Engineer: How does a nanobody grip a site that mixes greasy helix side chains with exposed backbone and scattered charges? The target is an HTH arsR-type domain-containing protein from Pseudomonadota.

Target sequence: MRSSNETSRDQPEEAAAPSDLLHDLRPHAALAVRLLKAMAHEERLLILCRLLAGECSAGELARDSALSQSAFSQHLTVLRGEGLVTSRKEAQTVFYSLARPDVADILYVLKRSCGA

Starting nanobody: EVQLVESGGGLVQPGGSLRLSCAASGFNIGSNHYIGWVRRAPGKGEELVARILPRFDITYYADSVKGRFTISADISKNTAYLQMNSLRVEDTAVYYCARTRIPNDGNLANVIWGQGTLVTVSS

Modelled complex:
């Protein structure tokens, strides 16, 4: 505890009690689990990595995938439905881009942990 | 307070070079931030010229500048750079440094802008 303030433990200003921390964190844990589950697929991780560089059409994203067009499109649907990517239509082409900044943070940690 | 301060614009002849700088304060460009340059020529809309995600060293360039412009970042100086070589008259524009948290943020209110620096390419 920072008792630098020479002062005592009186501070409704200090660290929250443990039960308050659990209460404050619980909604975040559920959301974090949804985010992780949305990312937990090899194809979806690769899509998210590609989108770090900017938006891509569905065709560009599918170029290196071994999946059928429909199977690949289902992964984009999952990512969009969970709010990790967003899309825009230009003429007859749909472009995808990252919707959340925290995706890049997670991918950075994974790169460091898995690529050593 | 988050700020971006550009420098390095000026008048240059076709075929010449300029280096733009964008010094950031109030945030660390080495975190998850996209730093880029948007230009606006007279009578034209805005064009994303180049963007870097310094944490991953991931870059993007508009087709109009590929091979001529190079974006880079020095995290220790909290500064991004745009090296512009082989300049052409059509590169004449006001160049704005911009920061976003996602690469294609359609909500422009989330974009932090610099003041802009004029680049004039003219003989």
């Amino acid at each position: 505890m920072r008792s630098s303030n020479e002062t005592s433990r009186d501070q409704p200003e200090e660290a929250a009690a443990p039960s308050d921390l659990l209460h404050d964190l619980r909604p975040h844990a559920a959301l974090a689990v949804r985010l992780l589950k949305a990312m937990a697929h090899e194809e979806r991780l690769l899509i998210l990595c590609r989108l770090l560089a900017g938006e891509c059409s569905a065709g560009e994203l599918a170029r290196d995938s071994a999946l059928s067009q429909s199977a690949f499109s289902q992964h984009l649907t999952v990512l969009r439905g969970e709010g990790l990517v967003t899309s825009r239509k230009e003429a007859q082409t749909v472009f995808y881009s990252l919707a959340r900044p925290d995706v890049a943070d997670i991918l950075y940690v994974l790169k460091r942990s898995c690529g050593a | 307070e988050v700020q971006l301060v550009e420098s390095g614009g000026g008048l240059v002849q076709p075929g010449g070079s300029l280096r733009l700088s964008c010094a950031a304060s109030g945030f660390n460009i080495g975190s998850n931030h996209y730093i880029g340059w948007v230009r606006r020529a007279p009578g034209k809309g805005e064009e994303l010229v180049a963007r870097i995600l310094p944490r991953f060293d991931i870059t993007y360039y508009a087709d109009s500048v590929k091979g001529r412009f190079t974006i880079s970042a020095d995290i220790s100086k909290n500064t991004a750079y745009l090296q512009m070589n082989s300049l052409r008259v059509e590169d004449t524009a006001v160049y704005y440094c911009a920061r976003t948290r996602i690469p294609n943020d359609g909500n422009l209110a989330n974009v932090i802008w610099g003041q802009g620096t004029l680049v004039t390419v003219s003989s």

Analyst: It has to cover the nonpolar surface while finding partners for the polar groups it buries. Every effect here rests on a computer model's assessment of the interface, so structures and outcomes alike are predicted, not measured. Numbering runs sequentially along each chain, with no antibody scheme. Each variant is compared with the baseline, the best design so far.

Engineer: Are N32Y, R55K and F56H together favourable or unfavourable for binding?

Analyst: Unfavourable, by prediction. In the starting binder, N32 in CDR1 hydrogen-bonds to the backbone of target P101. In CDR2, R55 forms a salt bridge with target D105, and F56 lies against target L52, A104, L107, Y108 and K111. The variant has no reliable placement, and no single swap can be blamed.

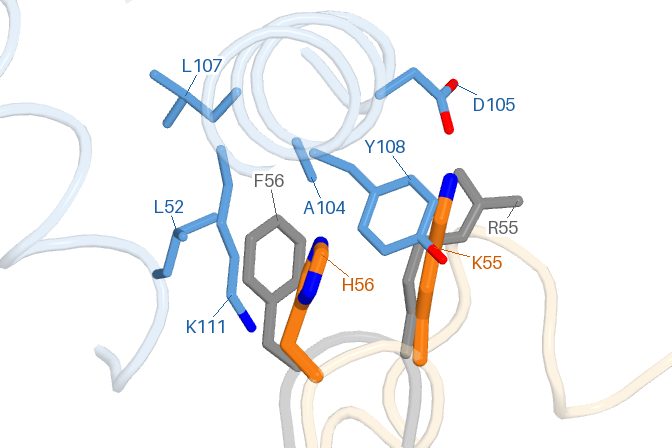
F56H and R55K are laid onto the earlier pose near target L52, D105 and Y108, with old side chains gray, new ones orange and target residues blue. The close-ups each come from a single predicted structure, whose polar contacts are dashed; the text counts only contacts that most of the models share.

Engineer: What happens to binding if we go with F56Y alone?

Analyst: It is predicted to improve. The ring keeps target A104 and Y108, leaves L52, L107 and K111, and gains a hydrogen bond to target D105. Binder N32 also bonds to that aspartate, so polar pairing may outweigh the lost packing. Y56 enters the baseline.

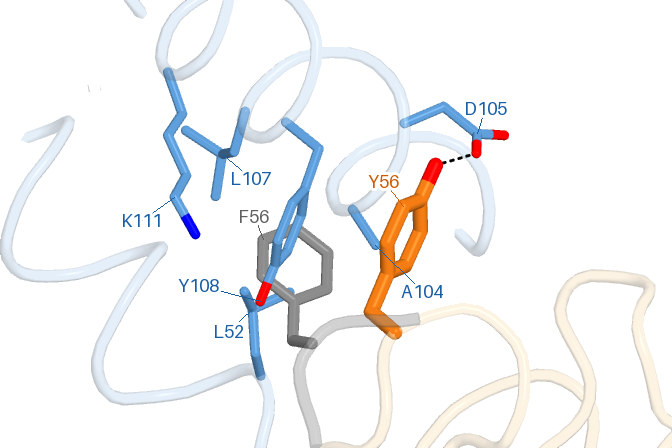
F56Y is shown with target L52, A104, D105 and Y108.

Engineer: What happens to affinity when N32Y, Y56F and P103G are introduced?

Analyst: Predicted affinity rises, and all three carry forward. Y32 gives up the backbone bond to target P101 but rests against P101 and D105, still hydrogen-bonding to the latter. F56 loses its bond to that aspartate. In CDR3, G103 trades proline's packing against target G54 and L98 for a backbone-to-backbone bond with L98. The pose shifts, and binder Y34 gains contacts with target L51, A53 and G54. The credit belongs to the combination.

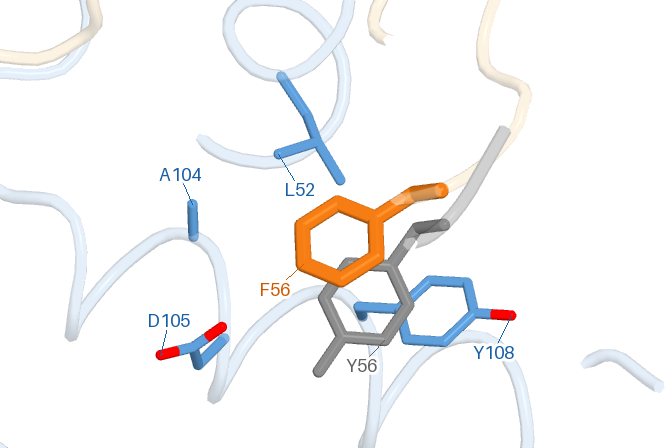
Y56F is shown with target L52, A104, D105 and Y108.

Engineer: Hypothetically, would D105N, at the binder's own aspartate, make binding worse or better?

Analyst: Neither, in the model. The aspartate only grazes target T86 and S87, while asparagine settles against target S97 with no evident benefit. The baseline keeps its aspartate.

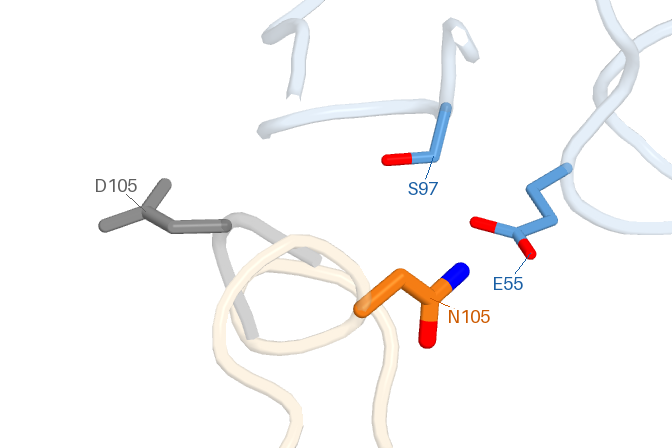
Binder D105N is shown near target E55 and S97, with the old binder laid onto the new pose.

Engineer: Is the Y34W variant better, worse or the same as the baseline?

Analyst: Far worse, as computed. Y34 hydrogen-bonds to the backbone of target L51 and L52 and fits against L52, A53 and G54. Tryptophan yields no dependable pose. It is bulkier and lacks the hydroxyl, so it probably cannot reproduce that close fit to the backbone.

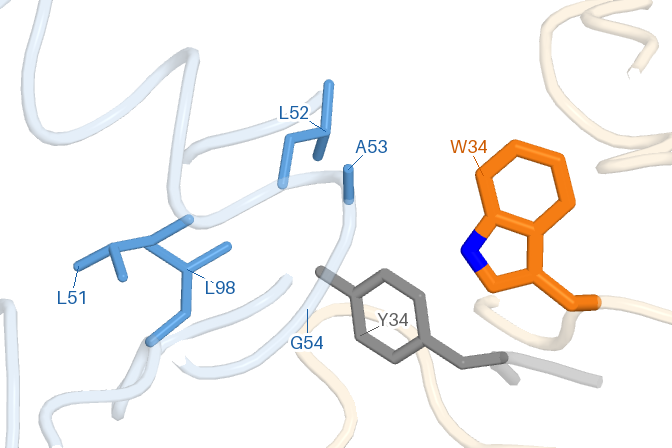
Y34W is shown with target L51, L52, A53, G54 and L98.

Engineer: Is R55M favourable or unfavourable?

Analyst: Strongly unfavourable, by prediction. R55 pairs with target D105, and with methionine the model cannot place the binder with confidence. Methionine is long and flexible but uncharged, which suggests that the salt bridge matters.

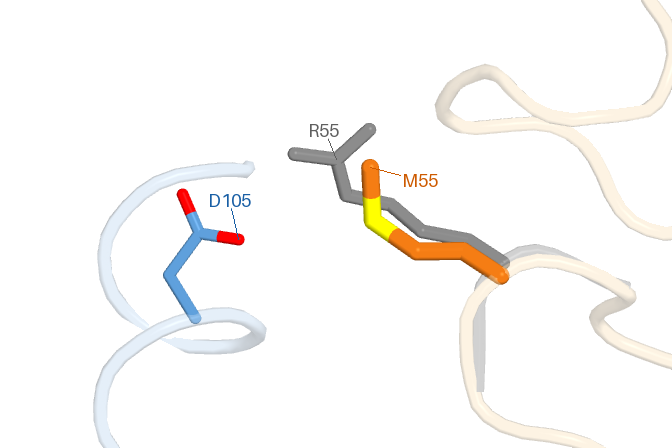
R55M is laid onto the earlier pose beside target D105.

Engineer: What happens to binding with I102E and D105L in the binder?

Analyst: It is expected to get much weaker. I102 sits against target L98, R100 and P101, whereas binder D105 hardly reaches the target. The variant's pose is uncertain. Putting a charge on a largely nonpolar patch is a plausible cost, though the two swaps are not separated.

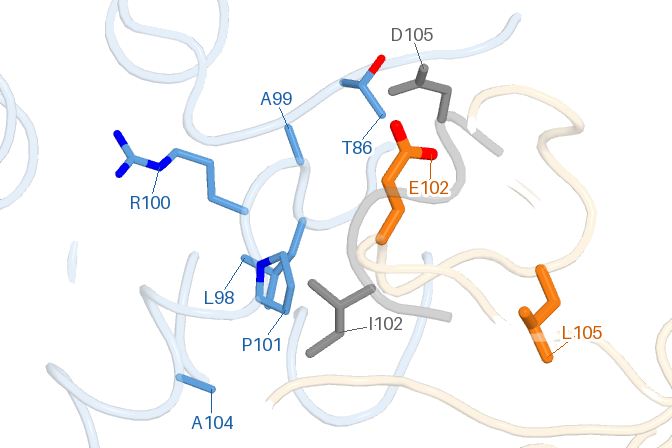
I102E and D105L are shown with target T86, L98, R100 and P101.

Engineer: What does R51G do to affinity?

Analyst: Modelled affinity falls sharply. R51 lies against target G54, and removing its side chain leaves no trustworthy pose. That one contact hardly explains so large a loss; the arginine may also support the neighbouring binder loops.

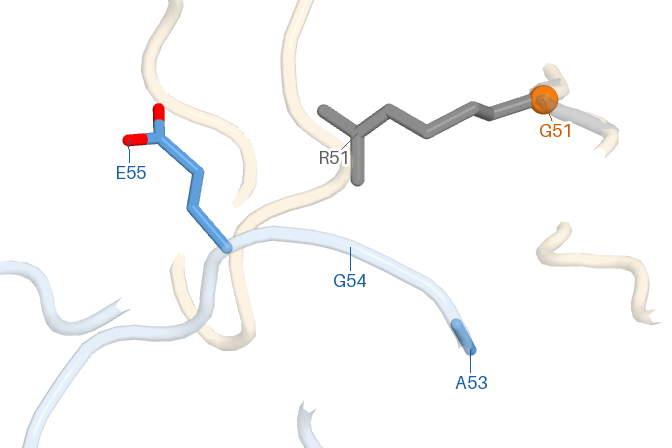
R51G is laid onto the earlier pose near target A53, G54 and E55.

Engineer: Would R51K, F56Y and T59I make the binder worse or better?

Analyst: Much worse, in the prediction. In the baseline, R51 meets target G54, F56 meets target A104 and Y108, and T59 just brushes target A53. The new contacts are unresolved. F56Y helps an earlier baseline, but here both the background and the accompanying swaps differ, so its share is unknown.

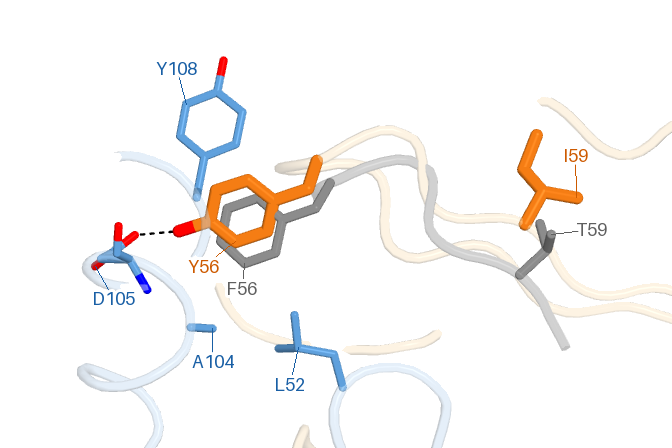
F56Y and T59I are shown with target L52, A104, D105 and Y108.

Engineer: How does Y34M with G106S compare with the baseline?

Analyst: It is computed to be far worse, with no settled pose. Methionine lacks the ring and hydroxyl that Y34 offers to target L51 through G54, while G106 only skims target T86 and R88. Losing tyrosine is the likelier cause, given Y34W, but serine may contribute.

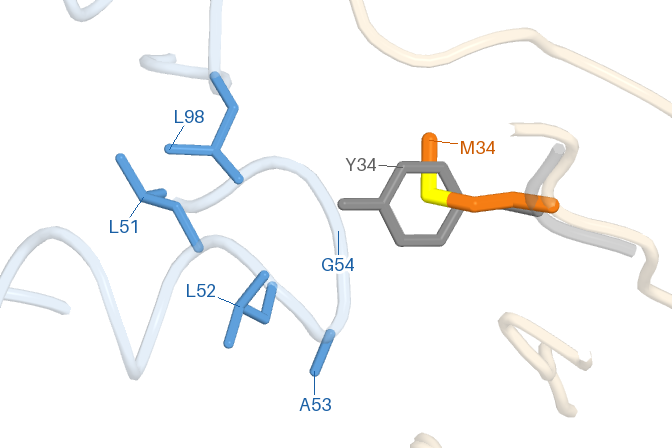
Y34M is shown with target L51, L52, A53, G54 and L98.

Engineer: Are F56L and I58V favourable or unfavourable?

Analyst: Very unfavourable, the model says. F56 covers target A104 and Y108, and I58 covers target L52 and A53. No convincing pose emerges for the variant. Both replacements are nonpolar but smaller, so perhaps they no longer reach across these helix surfaces.

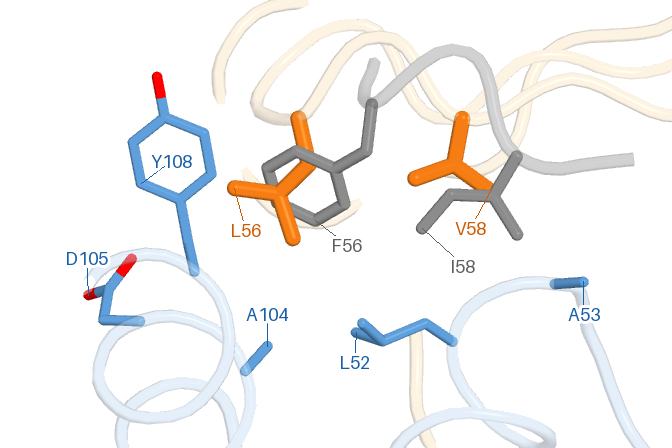
F56L and I58V are shown with target L52, A53, A104 and Y108.

Engineer: What happens if we go with Y32K and G106W?

Analyst: Predicted binding gets far weaker, and the placement becomes unreliable. Lysine could in principle pair with target D105, but it removes the ring lying on that residue and target P101. Tryptophan adds great bulk near target T86 and R88. Either swap could be responsible.

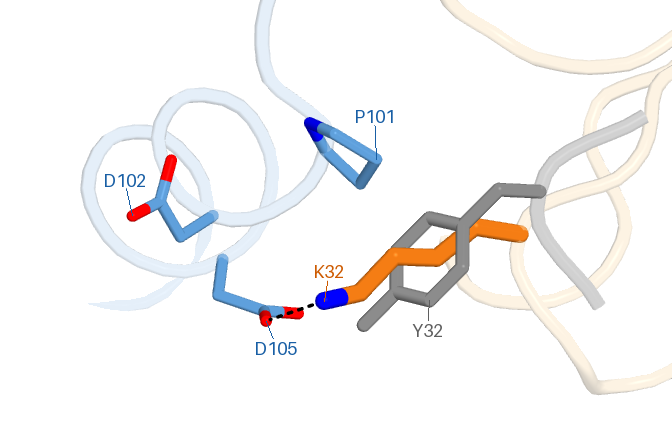
Y32K is shown with target P101, D102 and D105.

Engineer: What happens to affinity with L53G and I58L?

Analyst: It falls steeply in the prediction. Binder L53 and I58 both touch target L52, and I58 also meets target A53. Deleting one side chain and moving the other's branch point may dismantle this hydrophobic cluster, though there is no firm pose to confirm it.

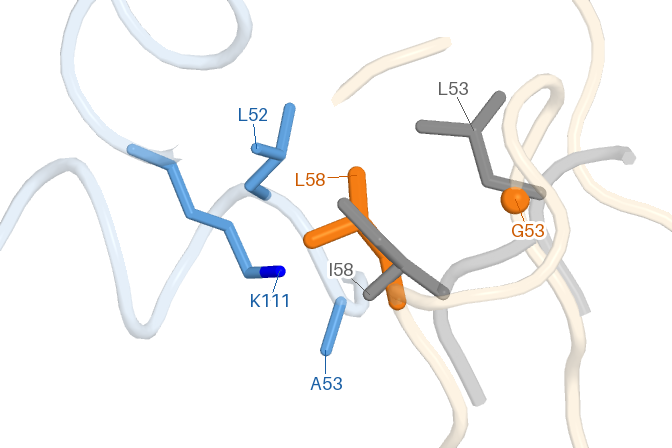
I58L and L53G are laid onto the earlier pose near target L52, A53 and K111.

Engineer: Would H33N with G106P make binding worse or better?

Analyst: Better, as modelled, and both join the baseline. Binder position 33 has no consistent target contact before or after, and P106, like glycine, only skims target T86 and R88. The contacts do not explain the gain. Proline might stiffen CDR3, but its effect is not isolated.

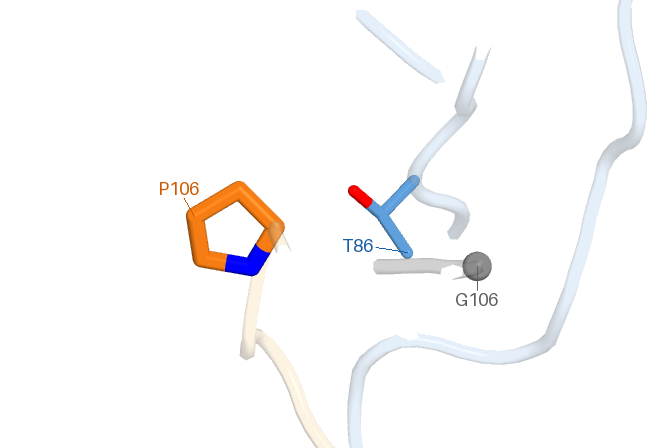
G106P is shown near target T86, with the old binder laid onto the new pose.

Engineer: Is N104D better, worse or the same?

Analyst: Better, by prediction, so it carries forward. N104 grazes target T86, and D104 has no lasting contact at all. However, binder P106 now rests on target T86 and R88, and binder N107 hydrogen-bonds to the backbone of target S87. The benefit seems indirect, perhaps from seating the loop against that strand.

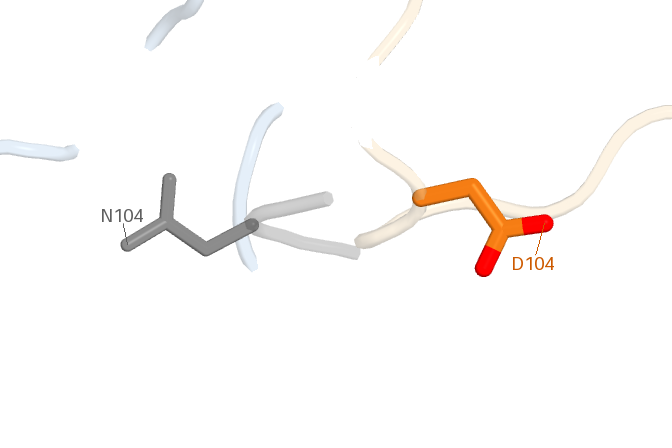
N104D is shown with the old binder laid onto the new pose and no target residue close enough to draw.

Engineer: Are Y32W, P106N and N107Q favourable or unfavourable?

Analyst: Strongly unfavourable, as computed. W32 keeps tyrosine's contacts and adds a bond to the backbone of target P101. But N106 loses the packing against target T86 and R88, and Q107 loses both the bond to target S87 and the contact with R88. Releasing the strand is the likely cost, although the swaps are not separated.

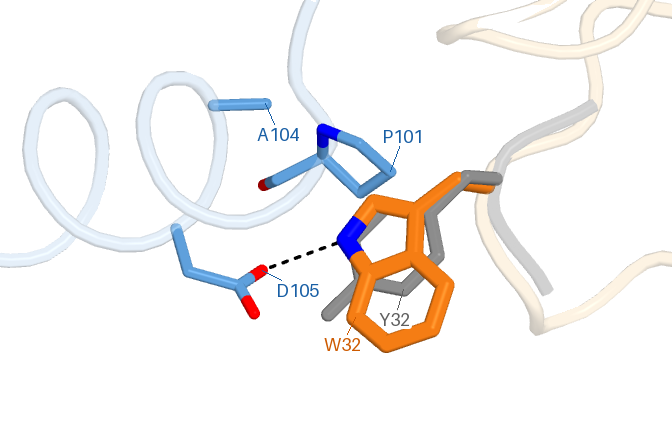
Y32W is shown with target P101, A104 and D105.

Engineer: What happens to binding with G103I?

Analyst: It is predicted to weaken. Both residues make only glancing contact around target L98 and A99. Binder D104 gains packing and a backbone bond with target A99, but P106 loses its packing and N107 its bond to target S87. A branched residue probably restricts the backbone and redirects the loop, so glycine stays.

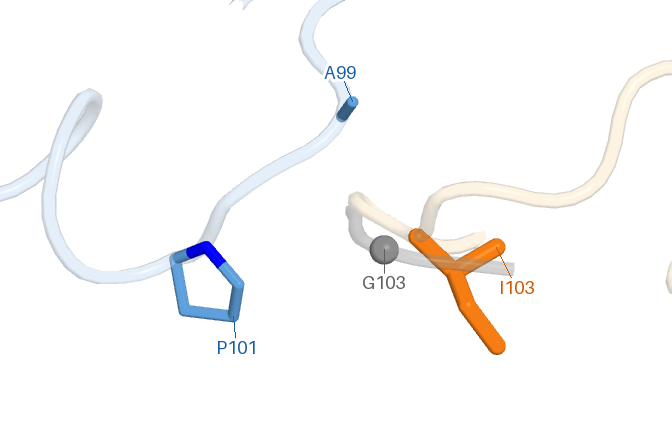
G103I is shown with target A99 and P101.

Engineer: Which design ranks best overall?

Analyst: The one carrying N32Y, H33N, P103G, N104D and G106P, which is predicted to bind far better than the start.

Its sequence: EVQLVESGGGLVQPGGSLRLSCAASGFNIGSYNYIGWVRRAPGKGEELVARILPRFDITYYADSVKGRFTISADISKNTAYLQMNSLRVEDTAVYYCARTRIGDDPNLANVIWGQGTLVTVSS

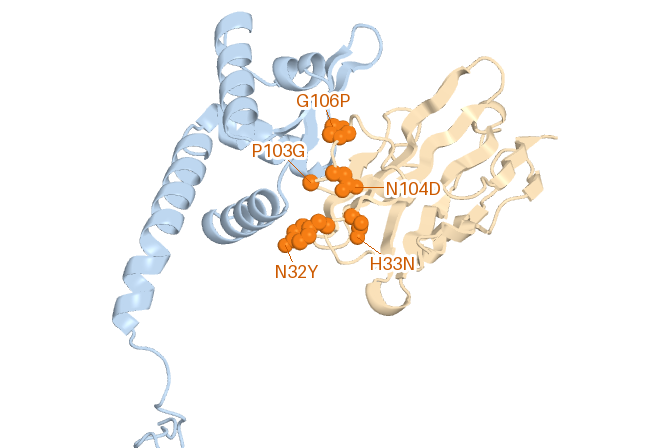
The whole final complex shows the target in pale blue, the binder in pale orange and the side chains that differ from the start as orange spheres.

Engineer: What does this target want from a binder?

Analyst: The predictions favour tyrosine at binder position 34 against the backbone of target L51 and L52, arginine at 55 opposite target D105, and arginine at 51 beside target A53 and G54. Single swaps support each of these.

On evidence from combined swaps, they also favour Y32 over target P101 and D105, a phenyl-type ring at 56 against target A104 and Y108, full-sized nonpolar L53 and I58 around target L52, and I102 on target L98, R100 and P101. In CDR3, they favour G103 and D104, which appear to let P106 and N107 meet the target strand from T86 to R88.

The swaps to avoid are those that shrink the hydrophobic contacts, remove either arginine, replace Y34, put charge at binder position 102 or draw CDR3 off that strand, even when a new hydrogen bond appears elsewhere.